User: The target is a bacterial 5-formyltetrahydrofolate cyclo-ligase, possibly just one domain of it, and the binder is a 64-residue minibinder.

Target sequence: MKSDPVRDEMIRQRAALTDDHVQRASEKTMARVMELDEFQAAGKVAAYVGIRGEINPWPALLERDPYVALPVIQPGGYLEFVMSDGALQPGPFGTRQPASGERVPPERLDVVLVPLVAADHRGNRMGHGAGYYDRTFAFRLSQPTPPVLIGIAHSFQVVPLLEARVWDVPLDILVTEKGILRPEPSIGED

Starting binder sequence: SDEEEIKKRAEEARKEILKKGIKNPKNIARVFFKQFKDNPLLVPKNWDLVIKALKDLIKEVQSQ

The predicted pose of the binder on its target:
């Protein structure tokens, strides 16, 4: 597998952050997410537990009712989502995942908070390379929202341009500690 | 089978793309994925087949 210089640089910068920096950036980012009409109107929200310097939405969501769904990595390279009853257990790649709870099909989610390594102003994103979110939300390529896909990231992870494949699933909204970006529809949508 | 249904929908997209003279890969993809609207074929197990069908269509159009 060929490395990507953008991915490597973003992972390096993210790994260098202090826990305090990540905590403060996560609080600012999530305050912005919680102001979004789409988030406030959502019944079923999927999030994740941040690791390795990621913006971490989990602390801000602990008292939400209904509780958020968390991803569980599946054989075959996709995610299932489980409405957590509060208990977490270790998962692959150092992640945390729900120990038990009701499964929520991806098409039944209203909002999904999406982790990423890099993003651009057009809503393209780069992950760690496994393609979990693209495979899981492929149905969005033929359907409008829901779910609304909200990328959350540090502002330094936003780059001028990412190459995108025509089958990559774009973000609907991108939120960082510095602001909110609503990517415009690509040419040919209207 | 899912494979047969994917091929049928890819063929319908191909007909529209050729009829309208669509050449841009993003527009090809938009028309292609419209054929899967309201159908559960865009699921993880079918991903490789769907993407191969799209790649083949883009390649065909670009070779003209």
């Amino acid at each position: 597998m060929k490395s990507d210089p953008v991915r490597d640089e973003m992972i390096r910068q993210r790994a260098a952050l202090t826990d305090d920096h990540v905590q403060r950036a996560s609080e600012k980012t999530m305050a912005r997410v919680m102001e979004l009409d789409e988030f406030q109107a959502a019944g079923k929200v999927a999030a994740y537990v941040g690791i390795r310097g990621e913006i971490n939405p989990w602390p801000a969501l602990l008292e939400r009712d209904p509780y958020v769904a968390l991803p569980v990595i599946q054989p075959g390279g996709y995610l299932e989502f489980v409405m957590s009853d509060g208990a977490l257990q270790p998962g692959p790649f150092g992640t945390r995942q729900p120990a038990s709870g009701e499964r929520v099909p991806p098409e039944r989610l209203d909002v999904v908070l999406v982790p990423l390594v890099a993003a651009d102003h057009r809503g393209n994103r780069m992950g760690h390379g496994a393609g979990y979110y693209d495979r899981t939300f492929a149905f969005r390529l033929s359907q409008p929202t829901p779910p609304v896909l909200i990328g959350i990231a540090h502002s330094f992870q936003v780059v001028p341009l990412l190459e995108a494949r025509v089958w990559d699933v774009p973000l609907d909204i991108l939120v960082t500690e510095k602001g909110i970006l609503r990517p415009e529809p690509s040419i040919g949508e209207d | 089978s899912d494979e047969e249904e994917i091929k049928k929908r890819a063929e319908e997209a191909r007909k529209e793309i050729l009829k309208k003279g669509i050449k841009n890969p993003k527009n090809i993809a938009r028309v292609f994925f419209k054929q899967f609207k309201d159908n559960p074929l865009l699921v993880p197990k079918n991903w490789d087949l769907v993407i191969k069908a799209l790649k083949d269509l883009i390649k065909e159009v670009q070779s003209q």

What site does the binder occupy?

Reply: It lies against a target helix carrying R135, A138, F139 and L141, with Y78 on a nearby strand and V166 and W167 in a loop. From the binder's second helix, A29 meets V166, and F33 meets L141 and W167. Its third helix contributes L42, P44, W47, I51 and K55. Throughout, residues numbered above 64 are the target's, and the rest are the binder's. All structures and changes in binding are computed, and none is confirmed by measurement.

User: The first step is W47→T. The binder's W47 rests against the target's R135, A138, L141 and W167. Does this mutation improve binding?

Reply: No, predicted binding is neither better nor worse, so the starting sequence remains the working design. T47 still touches R135 and A138 and hydrogen-bonds to the R135 backbone, but it does not reach L141 or W167, and F33 also leaves W167. Meanwhile, D48 forms a salt bridge with R135 and P44 meets T136. These gains may offset the lost ring.

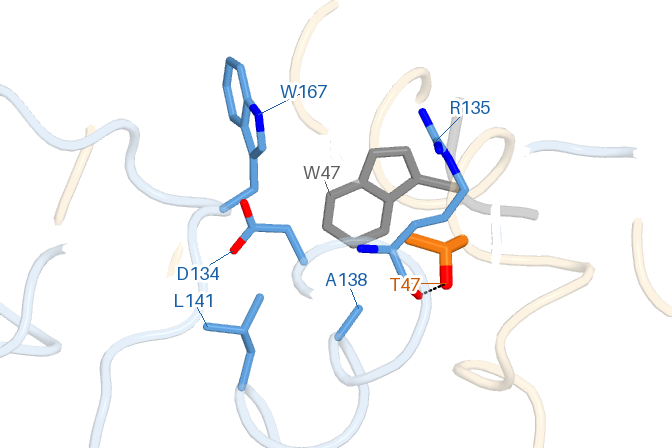
W47→T, with the old side chain in gray, the new one in orange, and target residues D134, R135, A138, L141 and W167 in blue. Each close-up shows one of several predicted models, with close polar atoms joined by dashes; the description keeps to bonds found in a majority of the models.

User: The binder's F33 lies against L141 and W167. Would you tag F33→P as better, worse or a tie?

Reply: Worse, by prediction, and the binder can no longer be placed reliably. Proline removes the aromatic ring and lacks the backbone NH that a helix needs, so it may damage both the contact and the second helix.

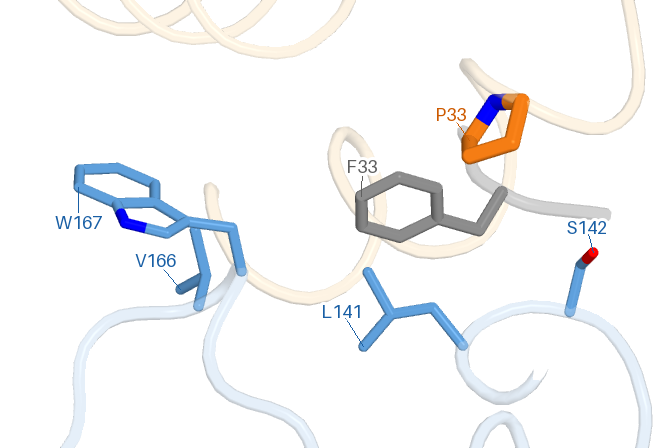
F33→P beside target residues L141, S142, V166 and W167.

User: P44 touches the target's Y78, while W47 spans R135, A138, L141 and W167. Does P44→Y together with W47→Q reduce affinity?

Reply: Yes, predicted affinity seems to decrease, with no dependable arrangement of the complex. Glutamine gives up a broad hydrophobic surface and tyrosine adds bulk near Y78. Either could be responsible.

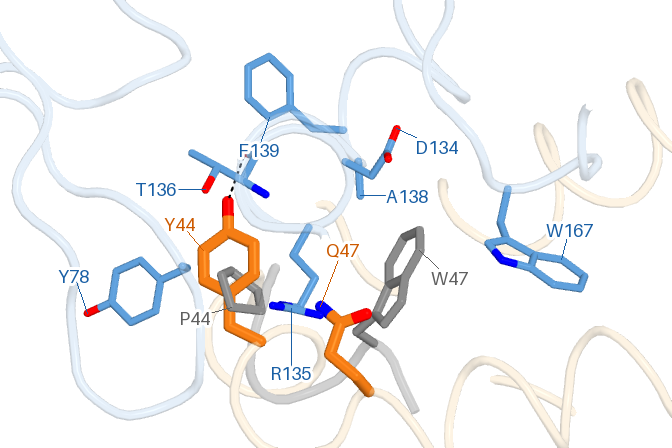
P44→Y and W47→Q among target residues including Y78, R135, A138 and W167.

User: The binder's P25 only grazes V166, and K26 sits near the target's R122, another positive charge. What would you expect P25→L with K26→I to do to binding strength, if anything?

Reply: Probably weaken it, according to the prediction. Removing a repulsion sounds helpful, but this pair leaves the binder's position uncertain, so there are no contacts to explain the result.

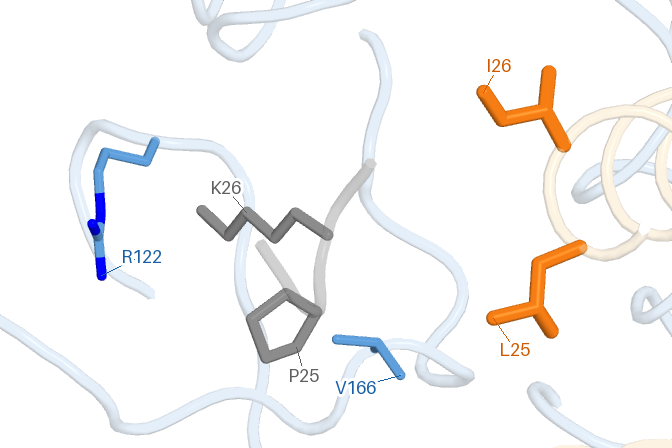
P25→L and K26→I, overlaid on the earlier design's pose, with target residues R122 and V166.

User: Back at F33, the ring against L141 and W167, is F33→Y favourable or unfavourable for binding?

Reply: Unfavourable, as modelled, and no trustworthy pose emerges. Tyrosine adds only a hydroxyl, which suggests that this hydrophobic patch lacks either the room or a hydrogen-bonding partner for it.

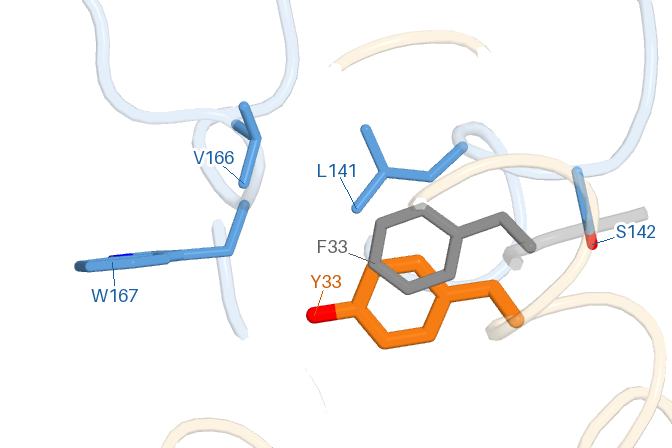
F33→Y near target residues L141, S142, V166 and W167.

User: The binder's F36 brushes S142, and L42 sits on A138 and F139. True or false: compared with the working design, F36→K with L42→G changes binding very little.

Reply: True, in the prediction, and the pair is not kept. Neither new residue holds a lasting contact. The binder shifts, so that R30 meets S142, while F33 touches A138 and makes a backbone hydrogen bond to S142. K26 moves away from R122, but P44 loses Y78 and W47 loses L141. The shift plausibly compensates for the missing side chains.

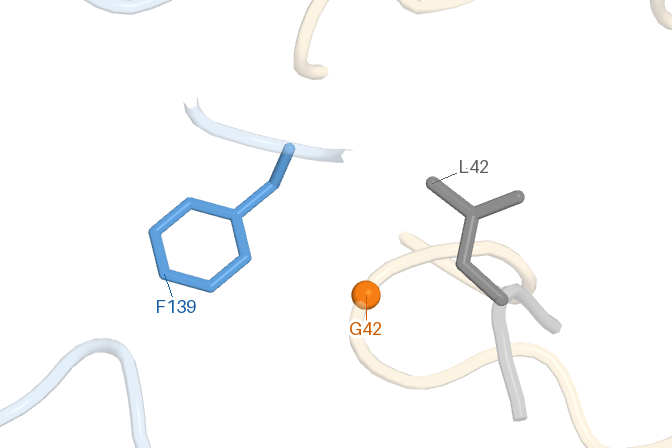
L42→G beside target residue F139, with the old binder overlaid on the new pose.

User: L42 covers A138 and F139, and I51 leans on the target's W167. Is L42→Y with I51→V an improvement?

Reply: No, it is a predicted regression, without a clear docking position. Tyrosine might crowd the target helix, or the shorter valine might loosen the hold on W167. This step cannot separate the two.

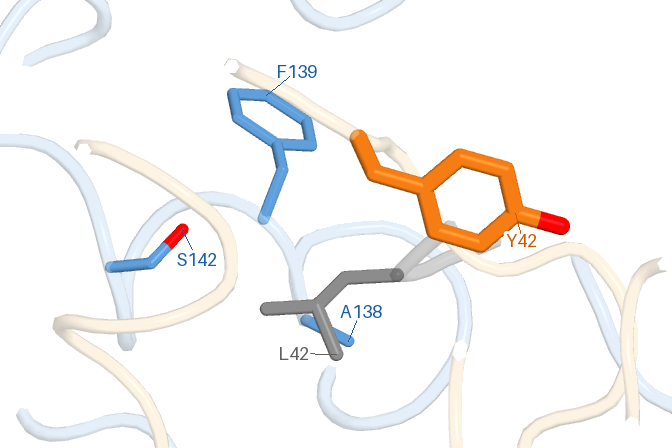
L42→Y, overlaid on the earlier design's pose, with target residues A138, F139 and S142.

User: The binder's A29 nestles against V166. Is A29→K better, worse or a tie?

Reply: The computed outcome is worse, and the binder's placement becomes unreliable. Alanine's small methyl group probably lets the helix approach the target loop closely, where a long, charged lysine would be hard to accommodate.

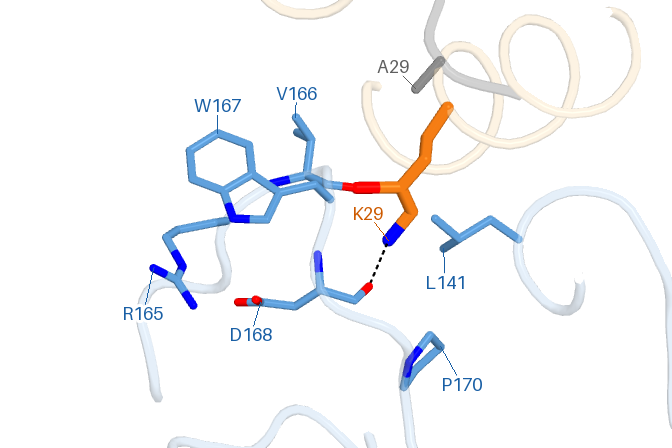
A29→K among target residues including L141, R165, V166, W167 and D168.

User: D38, in a binder loop, has no persistent contact with the target. Does D38→N reduce affinity?

Reply: No, predicted affinity seems steady. N38 just skims the target's Q143, so the charge at this peripheral position appears to matter little. The working design is still the starting sequence.

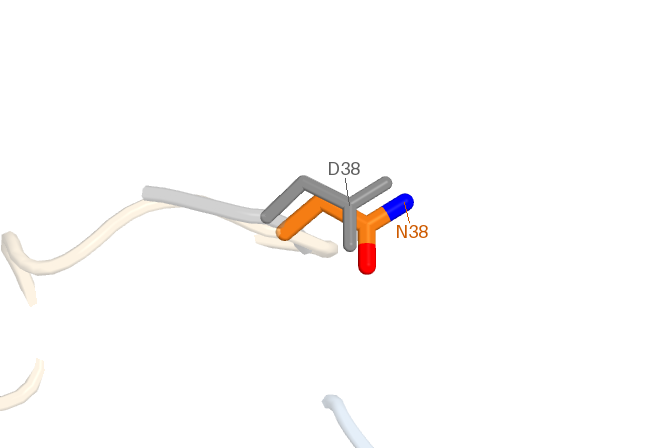
D38→N, with no target residue close enough to be drawn.

User: W47 contacts R135, A138, L141 and W167. What would you expect W47→Y to do to binding strength?

Reply: Probably strengthen it, and by a large predicted margin, so this becomes the working design. Y47 keeps R135 and A138 while giving up L141 and W167. Elsewhere, D48 gains a salt bridge with R135, L54 reaches W167, and K26 is no longer close to R122.

A smaller aromatic ring may let the third helix settle while still covering R135. The salt bridge alone is unlikely to explain the gain, since it also appears with threonine, which only ties with tryptophan.

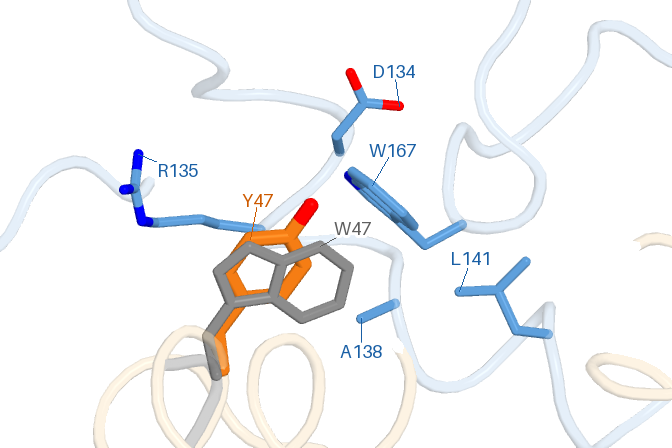
W47→Y with target residues D134, R135, A138, L141 and W167.

User: In this design, A29 still touches V166 and I51 touches W167. Is A29→K with I51→V favourable or unfavourable?

Reply: Strongly unfavourable in the prediction, with no credible pose. The result agrees with the earlier loss from A29→K alone, though valine's share remains unknown.

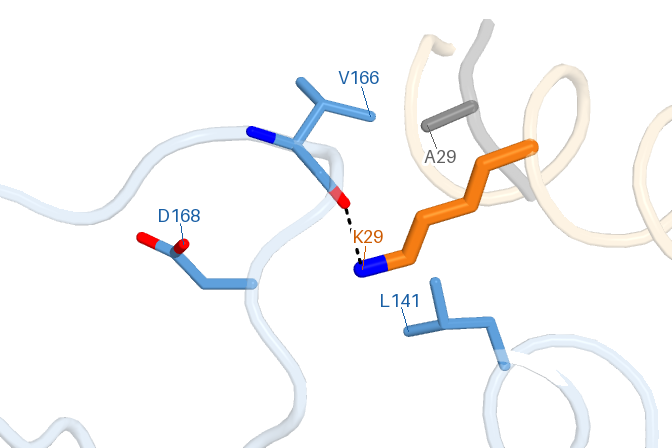
A29→K near target residues L141, V166 and D168.

User: The binder's P44 rests on Y78. True or false: P44→R changes binding very little.

Reply: False; predicted binding improves greatly, and R44 joins Y47 in the working design. The arginine lies along Y78, P106 and T136, forms a salt bridge with E107, and hydrogen-bonds to the T136 backbone. The binder shifts, bringing P40 to E107, K45 to Y78 and Y47 to D134, while L42 leaves A138 and F139 and Y47 leaves A138.

Arginine seems to suit this spot in two ways: its long stem offers packing surface, and its charged tip reaches polar partners beyond proline's range.

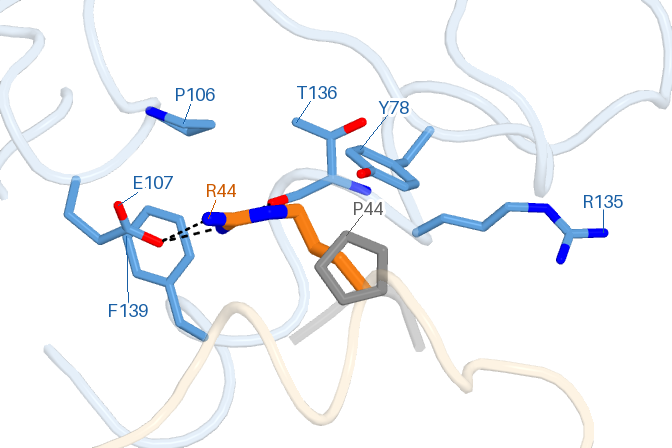
P44→R with target residues Y78, P106, E107, R135, T136 and F139.

User: R44 has those contacts with Y78, P106, E107 and T136, and the binder's R30 now forms a salt bridge with E189. Does R30→Q with R44→L improve binding?

Reply: No, it is a large predicted regression. Q30 makes no stable contact, and L44 retains only Y78. The contacts of P40 with E107, K45 with Y78 and Y47 with D134 also disappear. Dismantling the network around R44 is a likely cause, although the mutation at position 30 may contribute.

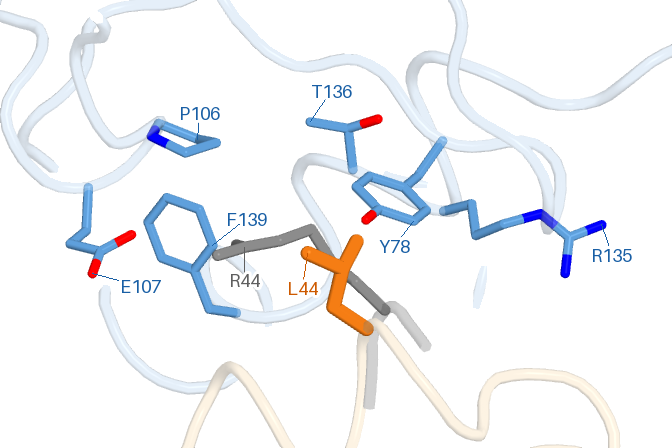
R44→L with target residues Y78, P106, E107, R135, T136 and F139.

User: The binder's L41 makes only glancing contact with Y78. How would you tag L41→K: better, worse or tie?

Reply: A predicted tie, so leucine stays. K41 finds no consistent partner and probably points into solvent, where a charge costs little.

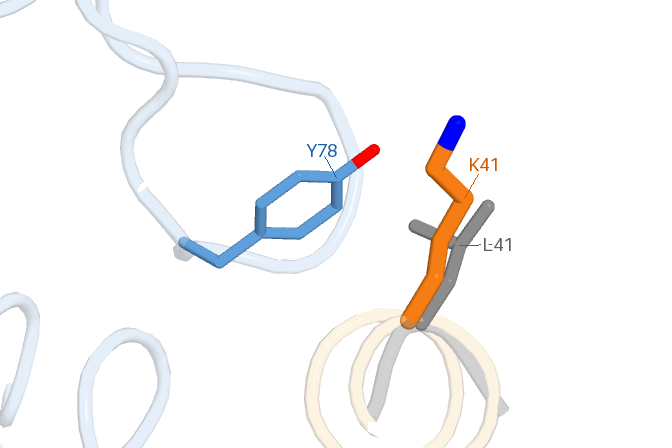
L41→K beside target residue Y78.

User: R30 pairs with the target's E189, while K37 has no regular target partner. Does R30→F with K37→G reduce affinity?

Reply: No, predicted affinity seems to increase, and both mutations enter the working design. F30 trades the salt bridge for packing against S142, and G37 stays out of contact. A ring on the target helix may be worth more than an ion pair with a loop near the chain's end. However, glycine could alter the end of the binder's second helix, so neither mutation can take sole credit.

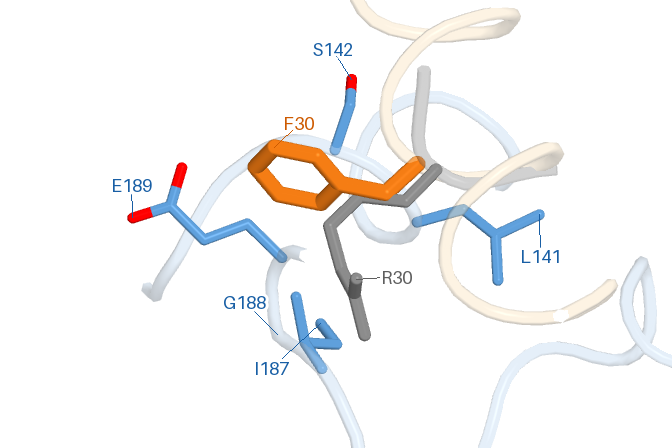
R30→F with target residues L141, S142, I187, G188 and E189.

User: Y47 now lies against D134 and R135. What effect would you expect from Y47→S?

Reply: It is expected to weaken binding, so tyrosine stays. S47 touches R135 but loses D134. Both side chains have a hydroxyl, which suggests that the ring's reach and surface are what serine lacks.

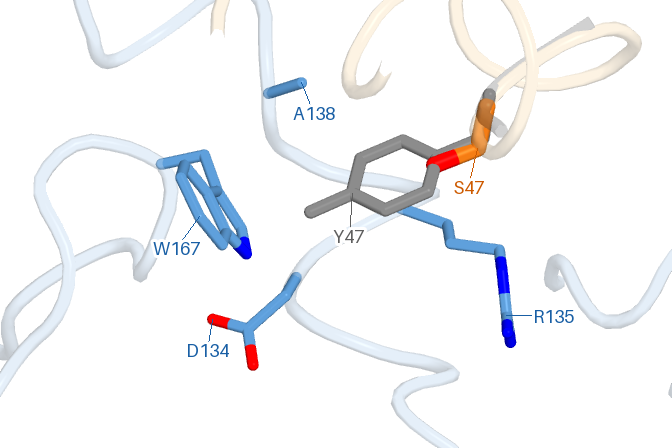
Y47→S near target residues D134, R135, A138 and W167.

User: R44 lies along Y78, P106 and T136 and pairs with E107, while Y47 meets D134 and R135. Is R44→A with Y47→W favourable or unfavourable?

Reply: Unfavourable, as computed, and neither is kept. A44 touches only Y78. W47 contacts D134, R135, A138 and W167, and F33 gains A138, but D48 loses its salt bridge with R135. The added packing apparently cannot make up for the lost salt bridges and arginine's reach. Both mutations may contribute, given the earlier gains from R44 and Y47 individually.

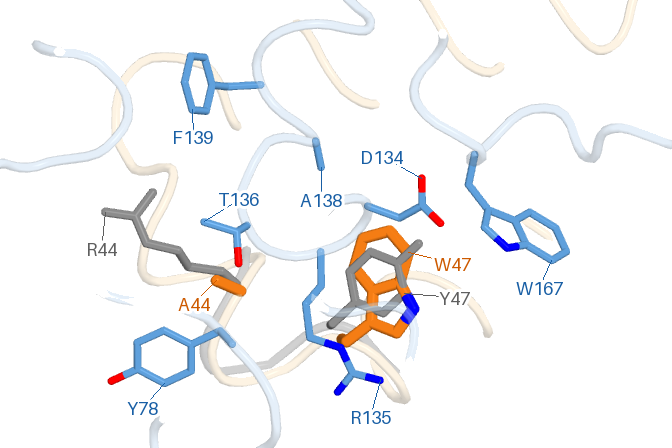
R44→A and Y47→W among target residues including Y78, D134, R135, A138 and W167.

User: Which design comes out best overall?

Reply: The one carrying R30→F, K37→G, P44→R and W47→Y. It is predicted to bind far better than the start, and its interface is modelled with confidence.

Final binder sequence: SDEEEIKKRAEEARKEILKKGIKNPKNIAFVFFKQFGDNPLLVRKNYDLVIKALKDLIKEVQSQ

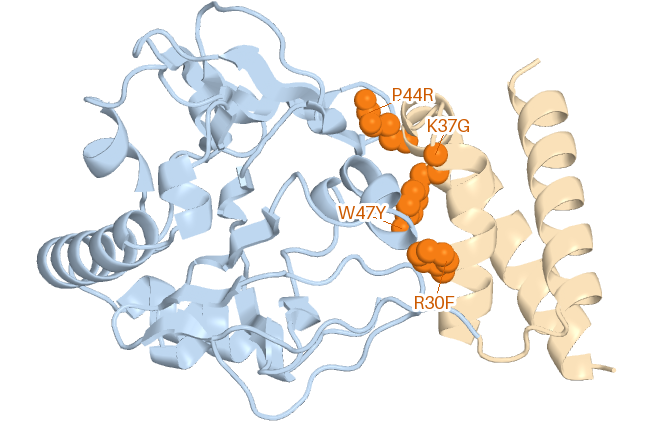
The whole final complex, with the target in pale blue, the binder in pale orange, and side chains that differ from the start as orange spheres.

User: What does this target want from a binder?

Reply: On the binder's third helix, the predictions favour arginine at 44, packing along the target's Y78, P106 and T136 and pairing with E107. They also favour tyrosine at 47 against D134 and R135, with the acidic D48 bridging to R135. Around these, P40 meets E107 and F139, L41 and K45 touch Y78, and I51, L54 and K55 gather on W167.

On the second helix, they favour a small alanine at 29 against V166 and phenylalanine at 33 against L141 and W167. Phenylalanine at 30, resting on S142, is favoured in combination with glycine at 37.

They argue against lysine at 29, proline or tyrosine at 33, and serine at 47. Leucine and alanine at 44 also look poor, though each appears only alongside another mutation. Positions 36, 38, 41 and 42 seem more tolerant, at least of K36 with G42, of N38 and of K41. Sheer bulk is an unreliable guide: tryptophan at 47 touches more of the target, yet the predictions prefer tyrosine.